The target is a cupin domain protein from Eubacteriales; the binder is a 79-residue minibinder.

Target sequence: MYYVATLENSPWVKTPPPNERILRCLISPELDPTNHDIACGMTELQPGCTSDFRAHDEGEMFICIAGKGHVRVGDDMVEMHPISVVYVPKNTLHQIYSDMDDTFTLLWVLTPPFGGDRMVLEMAKQKDQ

Starting binder sequence: MSEEEVRALAAYLAEEIERQRITTNEEFLRVARDILRGIDAEDAPEGTDVLIRALQIVAKQNPNLRDGYRQFMKELSSR

Predicted structure:
């Protein structure tokens, strides 16, 4: 048994201004109960915008699939373009900055799951209420 | 609160652009570098974020200065 995520079957939420972005959950144990290992999602960050400054108990891999921007990892700034991949160790502060031209689209992979994936799924439920 | 700091720095930058008649990317970049140099090492993670976000706001408002923002980010990436 396996699970296929598409843009069409994946829950999503649009965050409010000023830093609008789309957060989408693609892979999660909450979407596929046979998965106990991993979560994957997608962030679409509008031009000239920034995500929250975060650290969490999960390691997180970012994969740029469209646009350009930067991922800040602790004190370092990592330039991202398609295809760039960066792994952020657990408990490391990180933040995402888009460039000025195009939507900056990153896949994010979390191990273990039940952090960012659960947060996106909870937010998606609340927008339907 | 960092949102308040971002708005304050963006307002300062907007005022400096008008006051100094900043019209080129090199002039804009020079102002951004000066601010970066003024951030104490102990504040650098949060201070750098505030500066980047303020520059994003100002570069959105001043399309002719967007290449200055891109060069600033490139310089941060090569440190």
């Amino acid at each position: 048994m396996y699970y296929v995520a598409t843009l069409e079957n994946s829950p999503w939420v649009k965050t409010p201004p000023p830093n609008e972005r789309i957060l989408r959950c693609l892979i999660s144990p909450e979407l596929d109960p046979t998965n106990h290992d991993i979560a994957c999602g997608m962030t679409e960050l509008q031009p000239g915008c920034t995500s929250d400054f975060r650290a969490h108990d999960e390691g997180e891999m970012f994969i740029c699939i469209a646009g350009k921007g930067h991922v800040r990892v602790g004190d370092d700034m990592v330039e991202m373009h398609p295809i760039s991949v960066v792994y952020v160790p657990k408990n490391t502060l990180h933040q995402i900055y888009s460039d000025m031209d195009d939507t900056f689209t990153l896949l994010w992979v979390l191990t273990p799951p039940f952090g960012g994936d659960r947060m996106v799924l909870e937010m998606a439920k609340q927008k339907d209420q | 609160m960092s949102e308040e700091e971002v708005r304050a720095l963006a307002a300062y930058l907007a005022e400096e652009i008008e006051r100094q008649r900043i019209t080129t990317n090199e002039e804009f970049l020079r102002v951004a570098r000066d601010i970066l140099r003024g951030i104490d090492a102990e504040d650098a993670p949060e201070g750098t974020d505030v500066l980047i976000r303020a520059l994003q706001i100002v570069a959105k408002q001043n399309p002719n200065l967007r290449d200055g923002y891109r060069q600033f980010m490139k310089e941060l990436s090569s440190r």

All structures and outcomes here are computed, and neither the direction of any change in binding nor any contact has been confirmed by measurement.

## Step 1: Ala44→Arg

The substitution Ala44→Arg performs on a par with the baseline in silico, so the starting design remains the baseline. Residue 44 lies on the binder's helix 3, at the margin of the interface, where the original alanine only just comes near the target's Arg72. The new arginine is much longer and carries a positive charge, yet it settles into no lasting contact with the target. A likely reason is that the nearest target side chain, Arg72, is also positive and offers the newcomer no attraction.

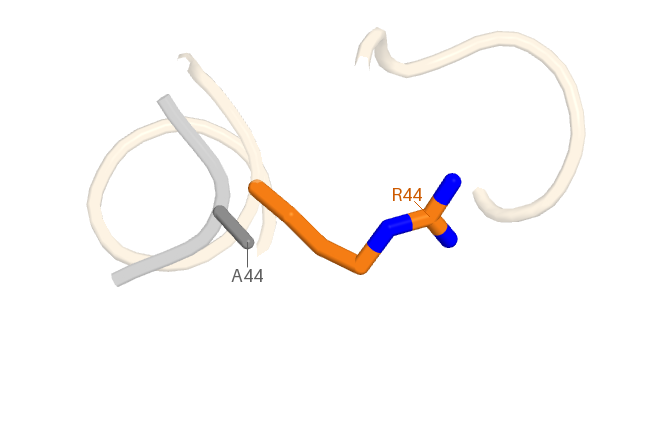
Close-up of Ala44→Arg, with the old side chain in gray and the new one in orange; target residues would be blue, but none is close enough to be drawn. Here and below, any dashes link polar atoms that lie close in one sampled model; the text follows the consensus of the predictions, so the two can differ.

## Step 2: Glu3→Gln

Glu3→Gln is expected to be a stronger binder than the baseline, and Gln3 is carried forward. The position is on helix 1 of the binder. Glu3 makes no lasting contact in the starting model, whereas Gln3 hydrogen-bonds to the target's Asn19 and rests against its Asp52. The neighborhood changes too: the binder's Arg7, one turn along the same helix, now lies against the target's Pro18, hydrogen-bonds to that residue's backbone and forms a salt bridge with Glu20. The gain plausibly comes from removing a negative charge that would sit poorly beside the acidic Asp52, while keeping a polar side chain of similar size.

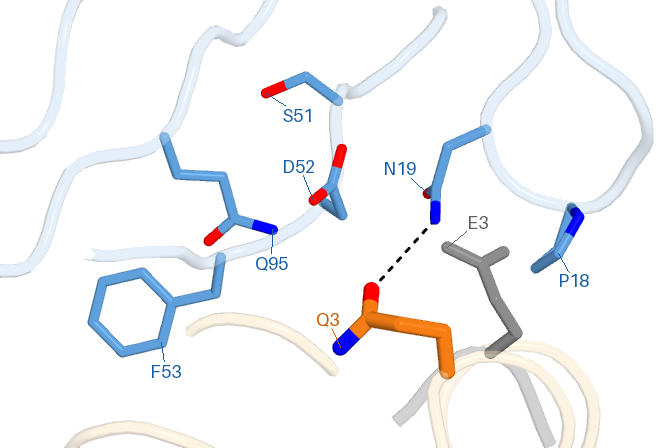
Close-up of Glu3→Gln, with the old binder laid onto the new pose and the target's Pro18, Asn19, Ser51, Asp52, Phe53 and Gln95 drawn.

## Step 3: Arg7→Lys/Leu76→Met

Together, Arg7→Lys and Leu76→Met underperform the baseline in silico, and neither is kept. In the baseline, Arg7 on helix 1 contacts the target's Pro18 and pairs with Glu20. Lys7 keeps the positive charge but holds none of these contacts. At the other end of the interface, on helix 4, Met76 still lies against the target's Met77, just as Leu76 does. Gln3 also loses its contacts with Asn19 and Asp52, and the binder's Arg53 loses its hydrogen bond to Asn19. The contacts point toward residue 7 as the weak spot, perhaps because lysine has fewer polar groups to offer than arginine, but the two substitutions are not tested apart.

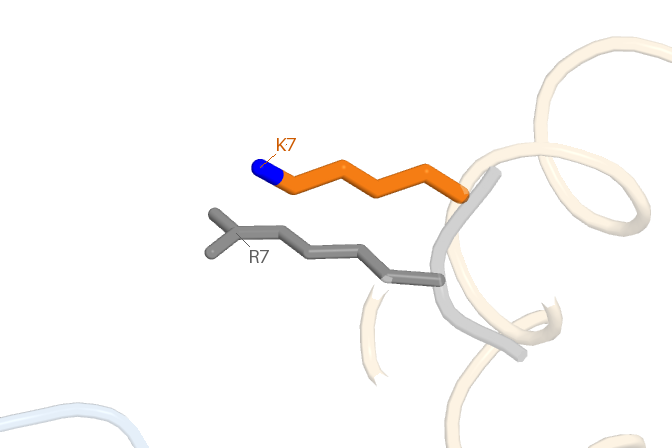
Close-up of Arg7→Lys, with the old binder laid onto the new pose; no target residue is close enough to be drawn.

## Step 4: Arg53→Asp

With Arg53→Asp, the design is predicted to be a far weaker binder, and Arg53 stays. This residue sits on helix 3 facing a target loop. In the baseline its side chain hydrogen-bonds to the target's Asn19 and to the backbone of Ser51, and it lies against Thr50. For the aspartate variant the model settles on no reliable placement, so its contacts cannot be read. Aspartate is shorter and reverses the charge, and it probably cannot replace what the long arginine does across this loop.

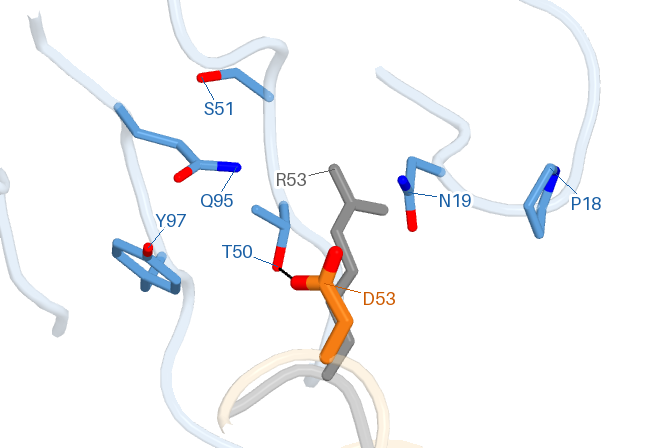
Close-up of Arg53→Asp, with the target's Pro18, Asn19, Thr50, Ser51, Gln95 and Tyr97 drawn.

## Step 5: Lys60→Leu/Arg70→Gln

The pair Lys60→Leu and Arg70→Gln falls far below the baseline in silico and is dropped. Lys60, on helix 3, lies against the target's Gly48 and hydrogen-bonds to its backbone; Leu60 gives that up and touches Met100 instead. Arg70, on helix 4, rests on the target's Asp99 and forms salt bridges with Asp99 and Asp101. Gln70 still touches Asp99, but both salt bridges are gone. Contacts from the binder's helix 1 fade as well: Gln3 loses Asn19 and Asp52, and Arg7 loses its hydrogen bond to the Pro18 backbone. Both substitutions remove a positive charge near an acidic stretch of the target, which probably contributes to the large drop, though the share of each is unknown.

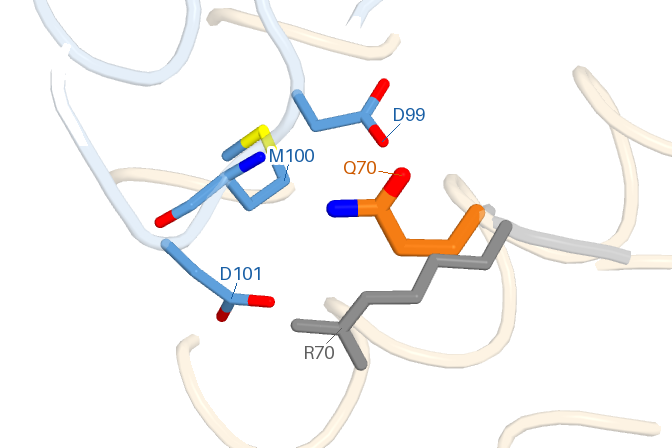
Close-up of Arg70→Gln, with the target's Asp99, Met100 and Asp101 drawn.

## Step 6: Ile52→Val/Ala59→Phe

Ile52→Val combined with Ala59→Phe is expected to be a much weaker binder than the baseline, which therefore stands. Both residues are on helix 3. Ile52 lies against the ring of the target's Tyr97, and the small Ala59 sits against Met100. No dependable pose emerges for the double variant, so neither new side chain can be assigned a contact. Valine is only slightly smaller than isoleucine, while phenylalanine is far bulkier than alanine; crowding at position 59 is the more obvious suspect, but the pair leaves this unresolved.

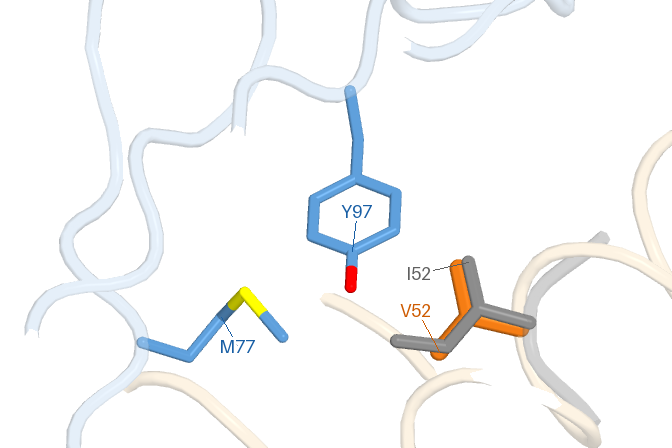
Close-up of Ile52→Val, with the target's Met77 and Tyr97 drawn.

## Step 7: Tyr69→Leu

Tyr69→Leu is a weaker binder by prediction, and the tyrosine is retained. Residue 69 is on helix 4, where Tyr69 lies against the target's Met100. Leu69 touches the same methionine, so the contact survives in kind. Leucine is smaller and lacks the aromatic ring, and may cover Met100 less well. The model also shows losses away from the substitution: Gln3 no longer reaches Asn19 or Asp52, and Arg7 no longer hydrogen-bonds to the backbone of Pro18.

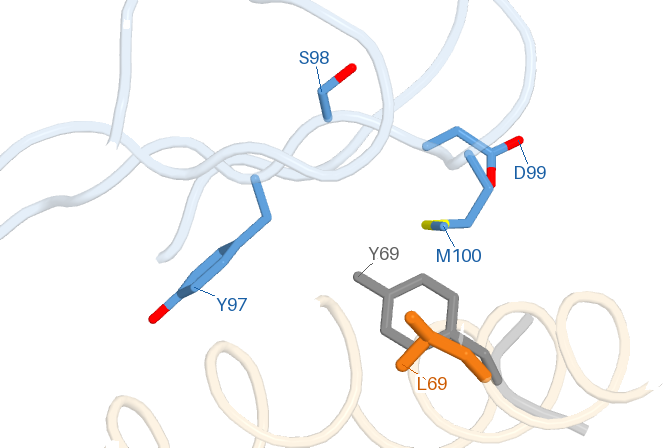
Close-up of Tyr69→Leu, with the target's Tyr97, Ser98, Asp99 and Met100 drawn.

## Step 8: Arg70→Tyr

Arg70→Tyr underperforms the baseline in silico, so Arg70 remains. The new side chain is far from idle. Tyr70 lies against the target's Asp99 and Met100, hydrogen-bonds to the backbone of Met100 and hydrogen-bonds to Asp101. The binder's Arg66, also on helix 4, even picks up a salt bridge with Asp101. What disappears is the pair of salt bridges that Arg70 makes with Asp99 and Asp101, along with Ala59's contact with Met100 and Arg7's hydrogen bond to the Pro18 backbone. The result suggests that a neutral tyrosine, however well placed, does not make up for a positive charge facing two aspartates.

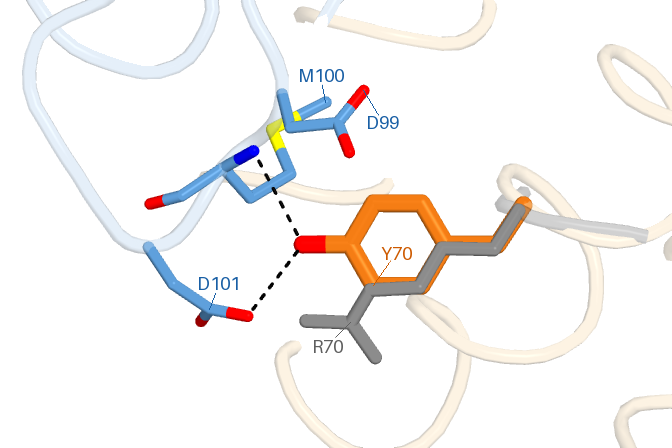
Close-up of Arg70→Tyr, with the target's Asp99, Met100 and Asp101 drawn.

## Step 9: Asp49→Ser/Arg66→Lys

Asp49→Ser with Arg66→Lys outperforms the baseline in silico, and both substitutions are carried forward. On helix 3, Asp49 hydrogen-bonds to the target's Gln95 and Tyr97; the shorter, neutral Ser49 keeps only the bond to Gln95. On helix 4, Arg66 lies against Met100, and Lys66 does the same while adding a salt bridge with Asp101. Nearby, Lys60 gains contact with Met100 as Gln56 loses it. The new charge pairing may help offset the hydrogen bond lost at Tyr97, but since the substitutions arrive together, neither can be credited alone.

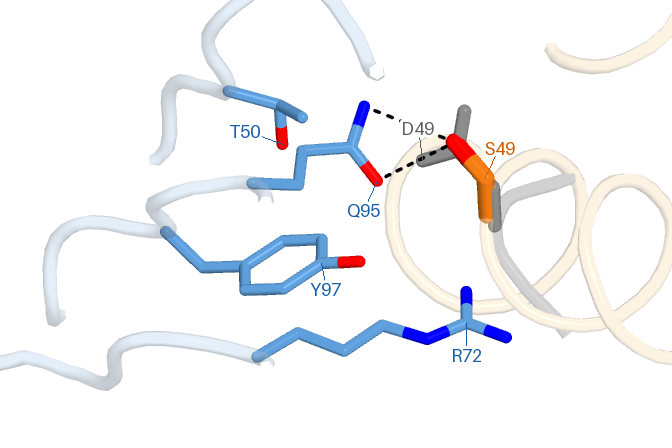
Close-up of Asp49→Ser, with the target's Thr50, Arg72, Gln95 and Tyr97 drawn.

## Step 10: Asn62→His

Asn62→His is expected to be a weaker binder than the new baseline, and Asn62 is kept. The residue lies in a loop between helices 3 and 4, and neither the asparagine nor the histidine makes lasting contact with the target. The visible differences are far off on helix 1, where Gln3 loses Asn19 and Asp52 and Arg7 loses its packing against Pro18. Nothing at position 62 itself explains the result.

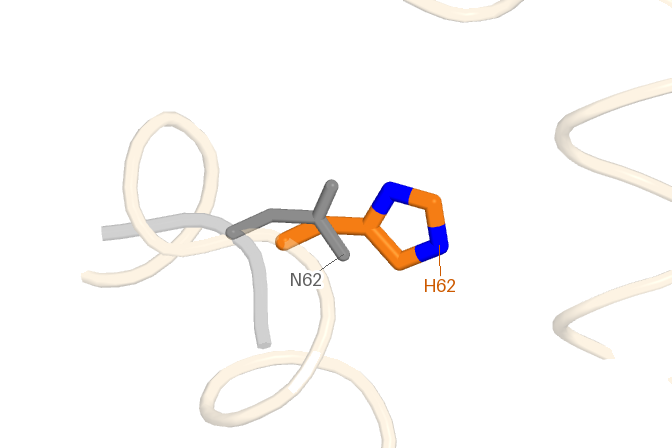
Close-up of Asn62→His, with no target residue close enough to be drawn.

## Step 11: Glu4→Asp/Ser49→Tyr

Adding Glu4→Asp and Ser49→Tyr gives a design that ranks far below the baseline in silico, and both are discarded. On helix 1, Glu4 and Asp4 alike only graze the target's Pro18. The larger change is on helix 3: Ser49 makes a hydrogen bond to Gln95, while Tyr49 bonds to Asn19 instead and lies against Thr50, Phe53 and Gln95. Meanwhile Gln3 loses its hydrogen bond to Asn19, and Arg53 loses both that same partner and its packing on Thr50. The bulky tyrosine probably takes over space and partners that its neighbors were using, although the effect of Asp4 is not separated out.

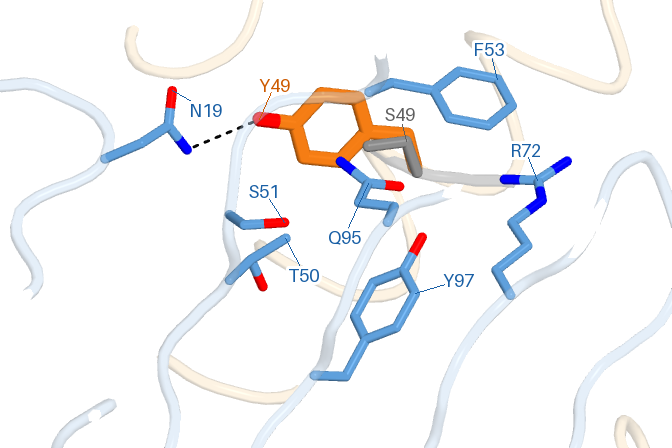
Close-up of Ser49→Tyr, with the target's Asn19, Thr50, Ser51, Phe53, Arg72, Gln95 and Tyr97 drawn.

## Step 12: Arg7→Val/Met73→Thr

Far weaker binding is predicted for Arg7→Val combined with Met73→Thr, and the baseline is unchanged. Arg7 holds the target's Pro18 and Glu20 from helix 1. Met73, on helix 4, lies among His70, Met77 and Tyr97 of the target. The model finds no trustworthy pose for the double variant, so the new contacts are unknown. Valine cannot pair with the acidic Glu20, and threonine is smaller and more polar than methionine; either loss could matter, and the step does not tell them apart.

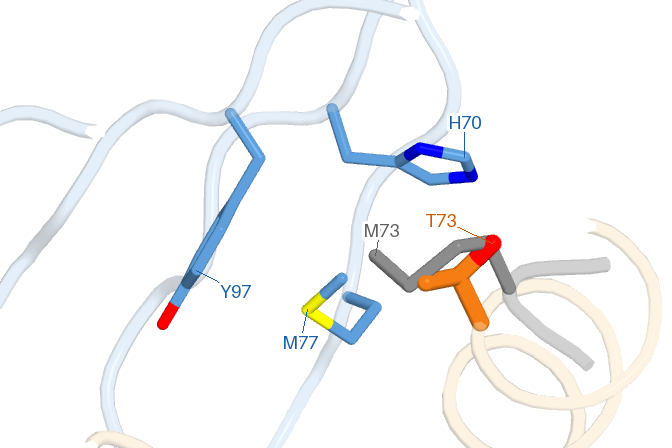
Close-up of Met73→Thr, with the target's His70, Met77 and Tyr97 drawn.

## Step 13: Ala44→Arg

Ala44→Arg, now tried in the updated background, again comes out level with the baseline in silico, and Ala44 stays. Arg44 comes no closer to the target's Arg72 than the alanine does. Elsewhere, Ser49 gains contact with Phe53, Gln3 loses Pro18 and Asn19, and Arg53 loses its hydrogen bond to Asn19. These shifts leave the ranking essentially unmoved, which is a caution against reading too much into the loss of the Asn19 contacts alone.

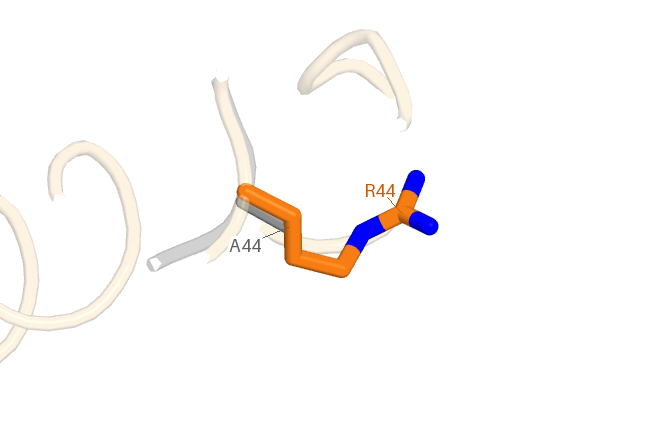
Close-up of Ala44→Arg in the updated background, with no target residue close enough to be drawn.

## Step 14: Gln71→Ala

Gln71→Ala is predicted to be a stronger binder, and Ala71 joins the baseline. The position is on helix 4, but neither the glutamine nor the alanine makes lasting contact with the target. The interface contacts therefore give no explanation for the improvement. Trimming a polar side chain here costs no contact, and that is as far as the model allows the reasoning to go.

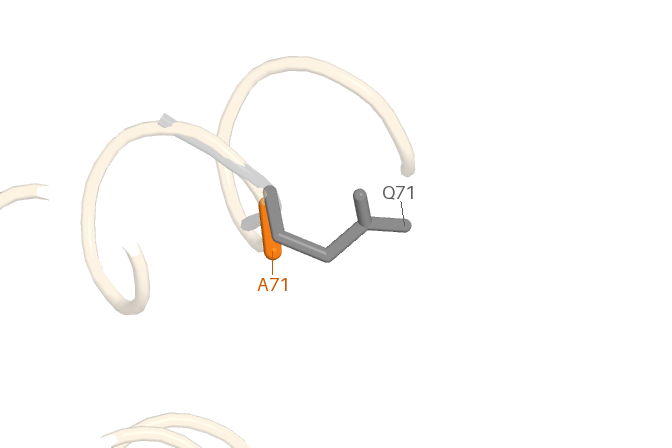
Close-up of Gln71→Ala, with no target residue close enough to be drawn.

## Step 15: Pro45→Leu/Thr48→Val

Pro45→Leu and Thr48→Val together underperform the baseline in silico and are not adopted. Both positions are on helix 3. Leu45 keeps what Pro45 does, lying against the target's Phe53 and hydrogen-bonding to Arg72 through its own backbone. Val48 still lies against Arg72, as Thr48 does, and the backbone of Ala44 gains a hydrogen bond to Arg72. The losses are on helix 1, where Gln3 gives up Asn19 and Asp52 and Arg7 gives up Pro18. Since the local contacts persist, they do not account for the decline, and the two substitutions cannot be judged separately.

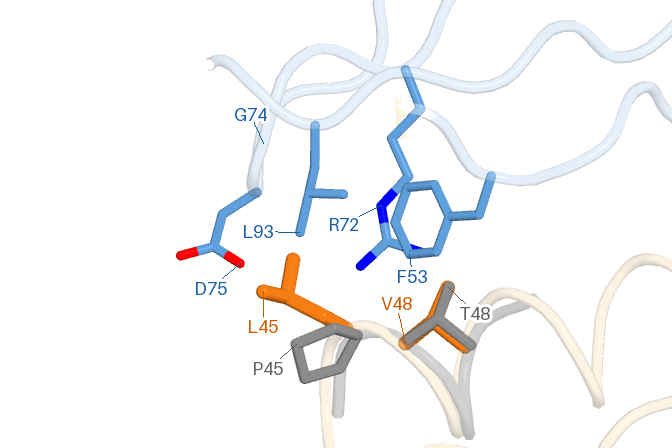
Close-up of Pro45→Leu and Thr48→Val, with the target's Phe53, Arg72, Gly74, Asp75 and Leu93 drawn.

## Step 16: Glu46→Ala

With Glu46→Ala, the design is expected to be a weaker binder, so Glu46 is retained. This helix 3 residue sits at the edge of the interface, and both side chains come only marginally near the target's Phe53. Gln3 loses its contacts with Pro18 and Asn19, but a similar loss accompanies an unchanged ranking for Ala44→Arg. One possible factor is the removal of a negative charge from a region near the target's Arg72, though no contact between the two is seen.

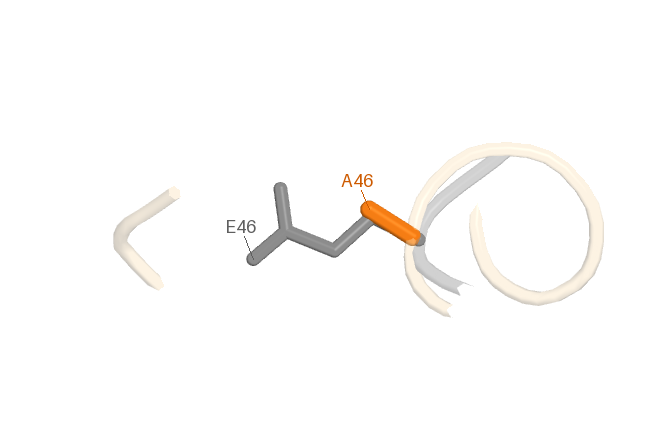
Close-up of Glu46→Ala, with no target residue close enough to be drawn.

## The best design and what this target wants

The best design overall is the baseline left by step 14, which carries Glu3→Gln/Asp49→Ser/Arg66→Lys/Gln71→Ala. It is predicted to be a far stronger binder than the starting design, with a confidently modeled interface.

Final binder sequence: MSQEEVRALAAYLAEEIERQRITTNEEFLRVARDILRGIDAEDAPEGTSVLIRALQIVAKQNPNLKDGYRAFMKELSSR

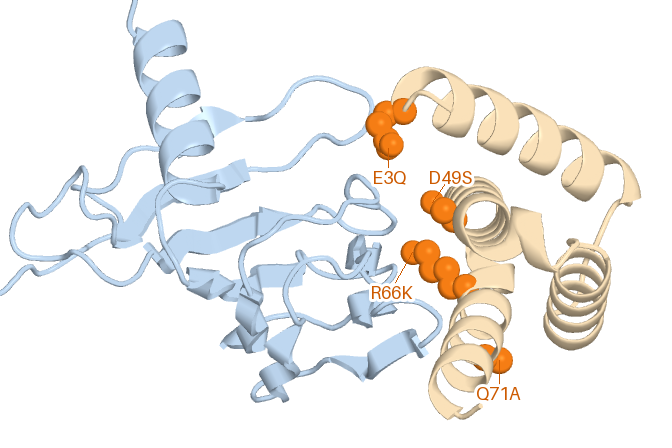
The whole final complex, with the target in pale blue, the binder in pale orange, and the side chains that differ from the start shown as orange spheres.

The predictions favor a binder that meets the target's acidic loop, Asp99 to Asp101, with positive charge. Arg70 is the clearest case: tyrosine alone is worse there despite good contacts, and glutamine is far worse in company with Lys60→Leu. Lys66 suits the same region, though its benefit is tied to Ser49. Around Met100, the predictions favor keeping Tyr69 over leucine, and a small residue at position 59 looks prudent.

On the loop from Gly48 to Ser51, a long, positively charged side chain at position 53 is strongly favored over aspartate. Position 49 appears to want something small and polar, since serine comes with a gain and tyrosine with a large loss, each alongside a second substitution. Near Pro18, Asn19 and Glu20, neutral Gln3 is favored over glutamate, and Arg7 is best left alone: lysine and valine both appear in weaker designs, again with partners. The nonpolar patch of Met77 and Tyr97 seems to call for nonpolar side chains such as Ile52 and Met73, though neither is tested singly.

What to avoid, by these predictions, is acidic charge facing the acidic loops, loss of the arginines that pair with them, and bulk where the fit is already close. Positions without firm contacts still deserve testing: 44 tolerates arginine, 71 improves with alanine, and 62 and 46 worsen when changed, for reasons the contacts do not reveal.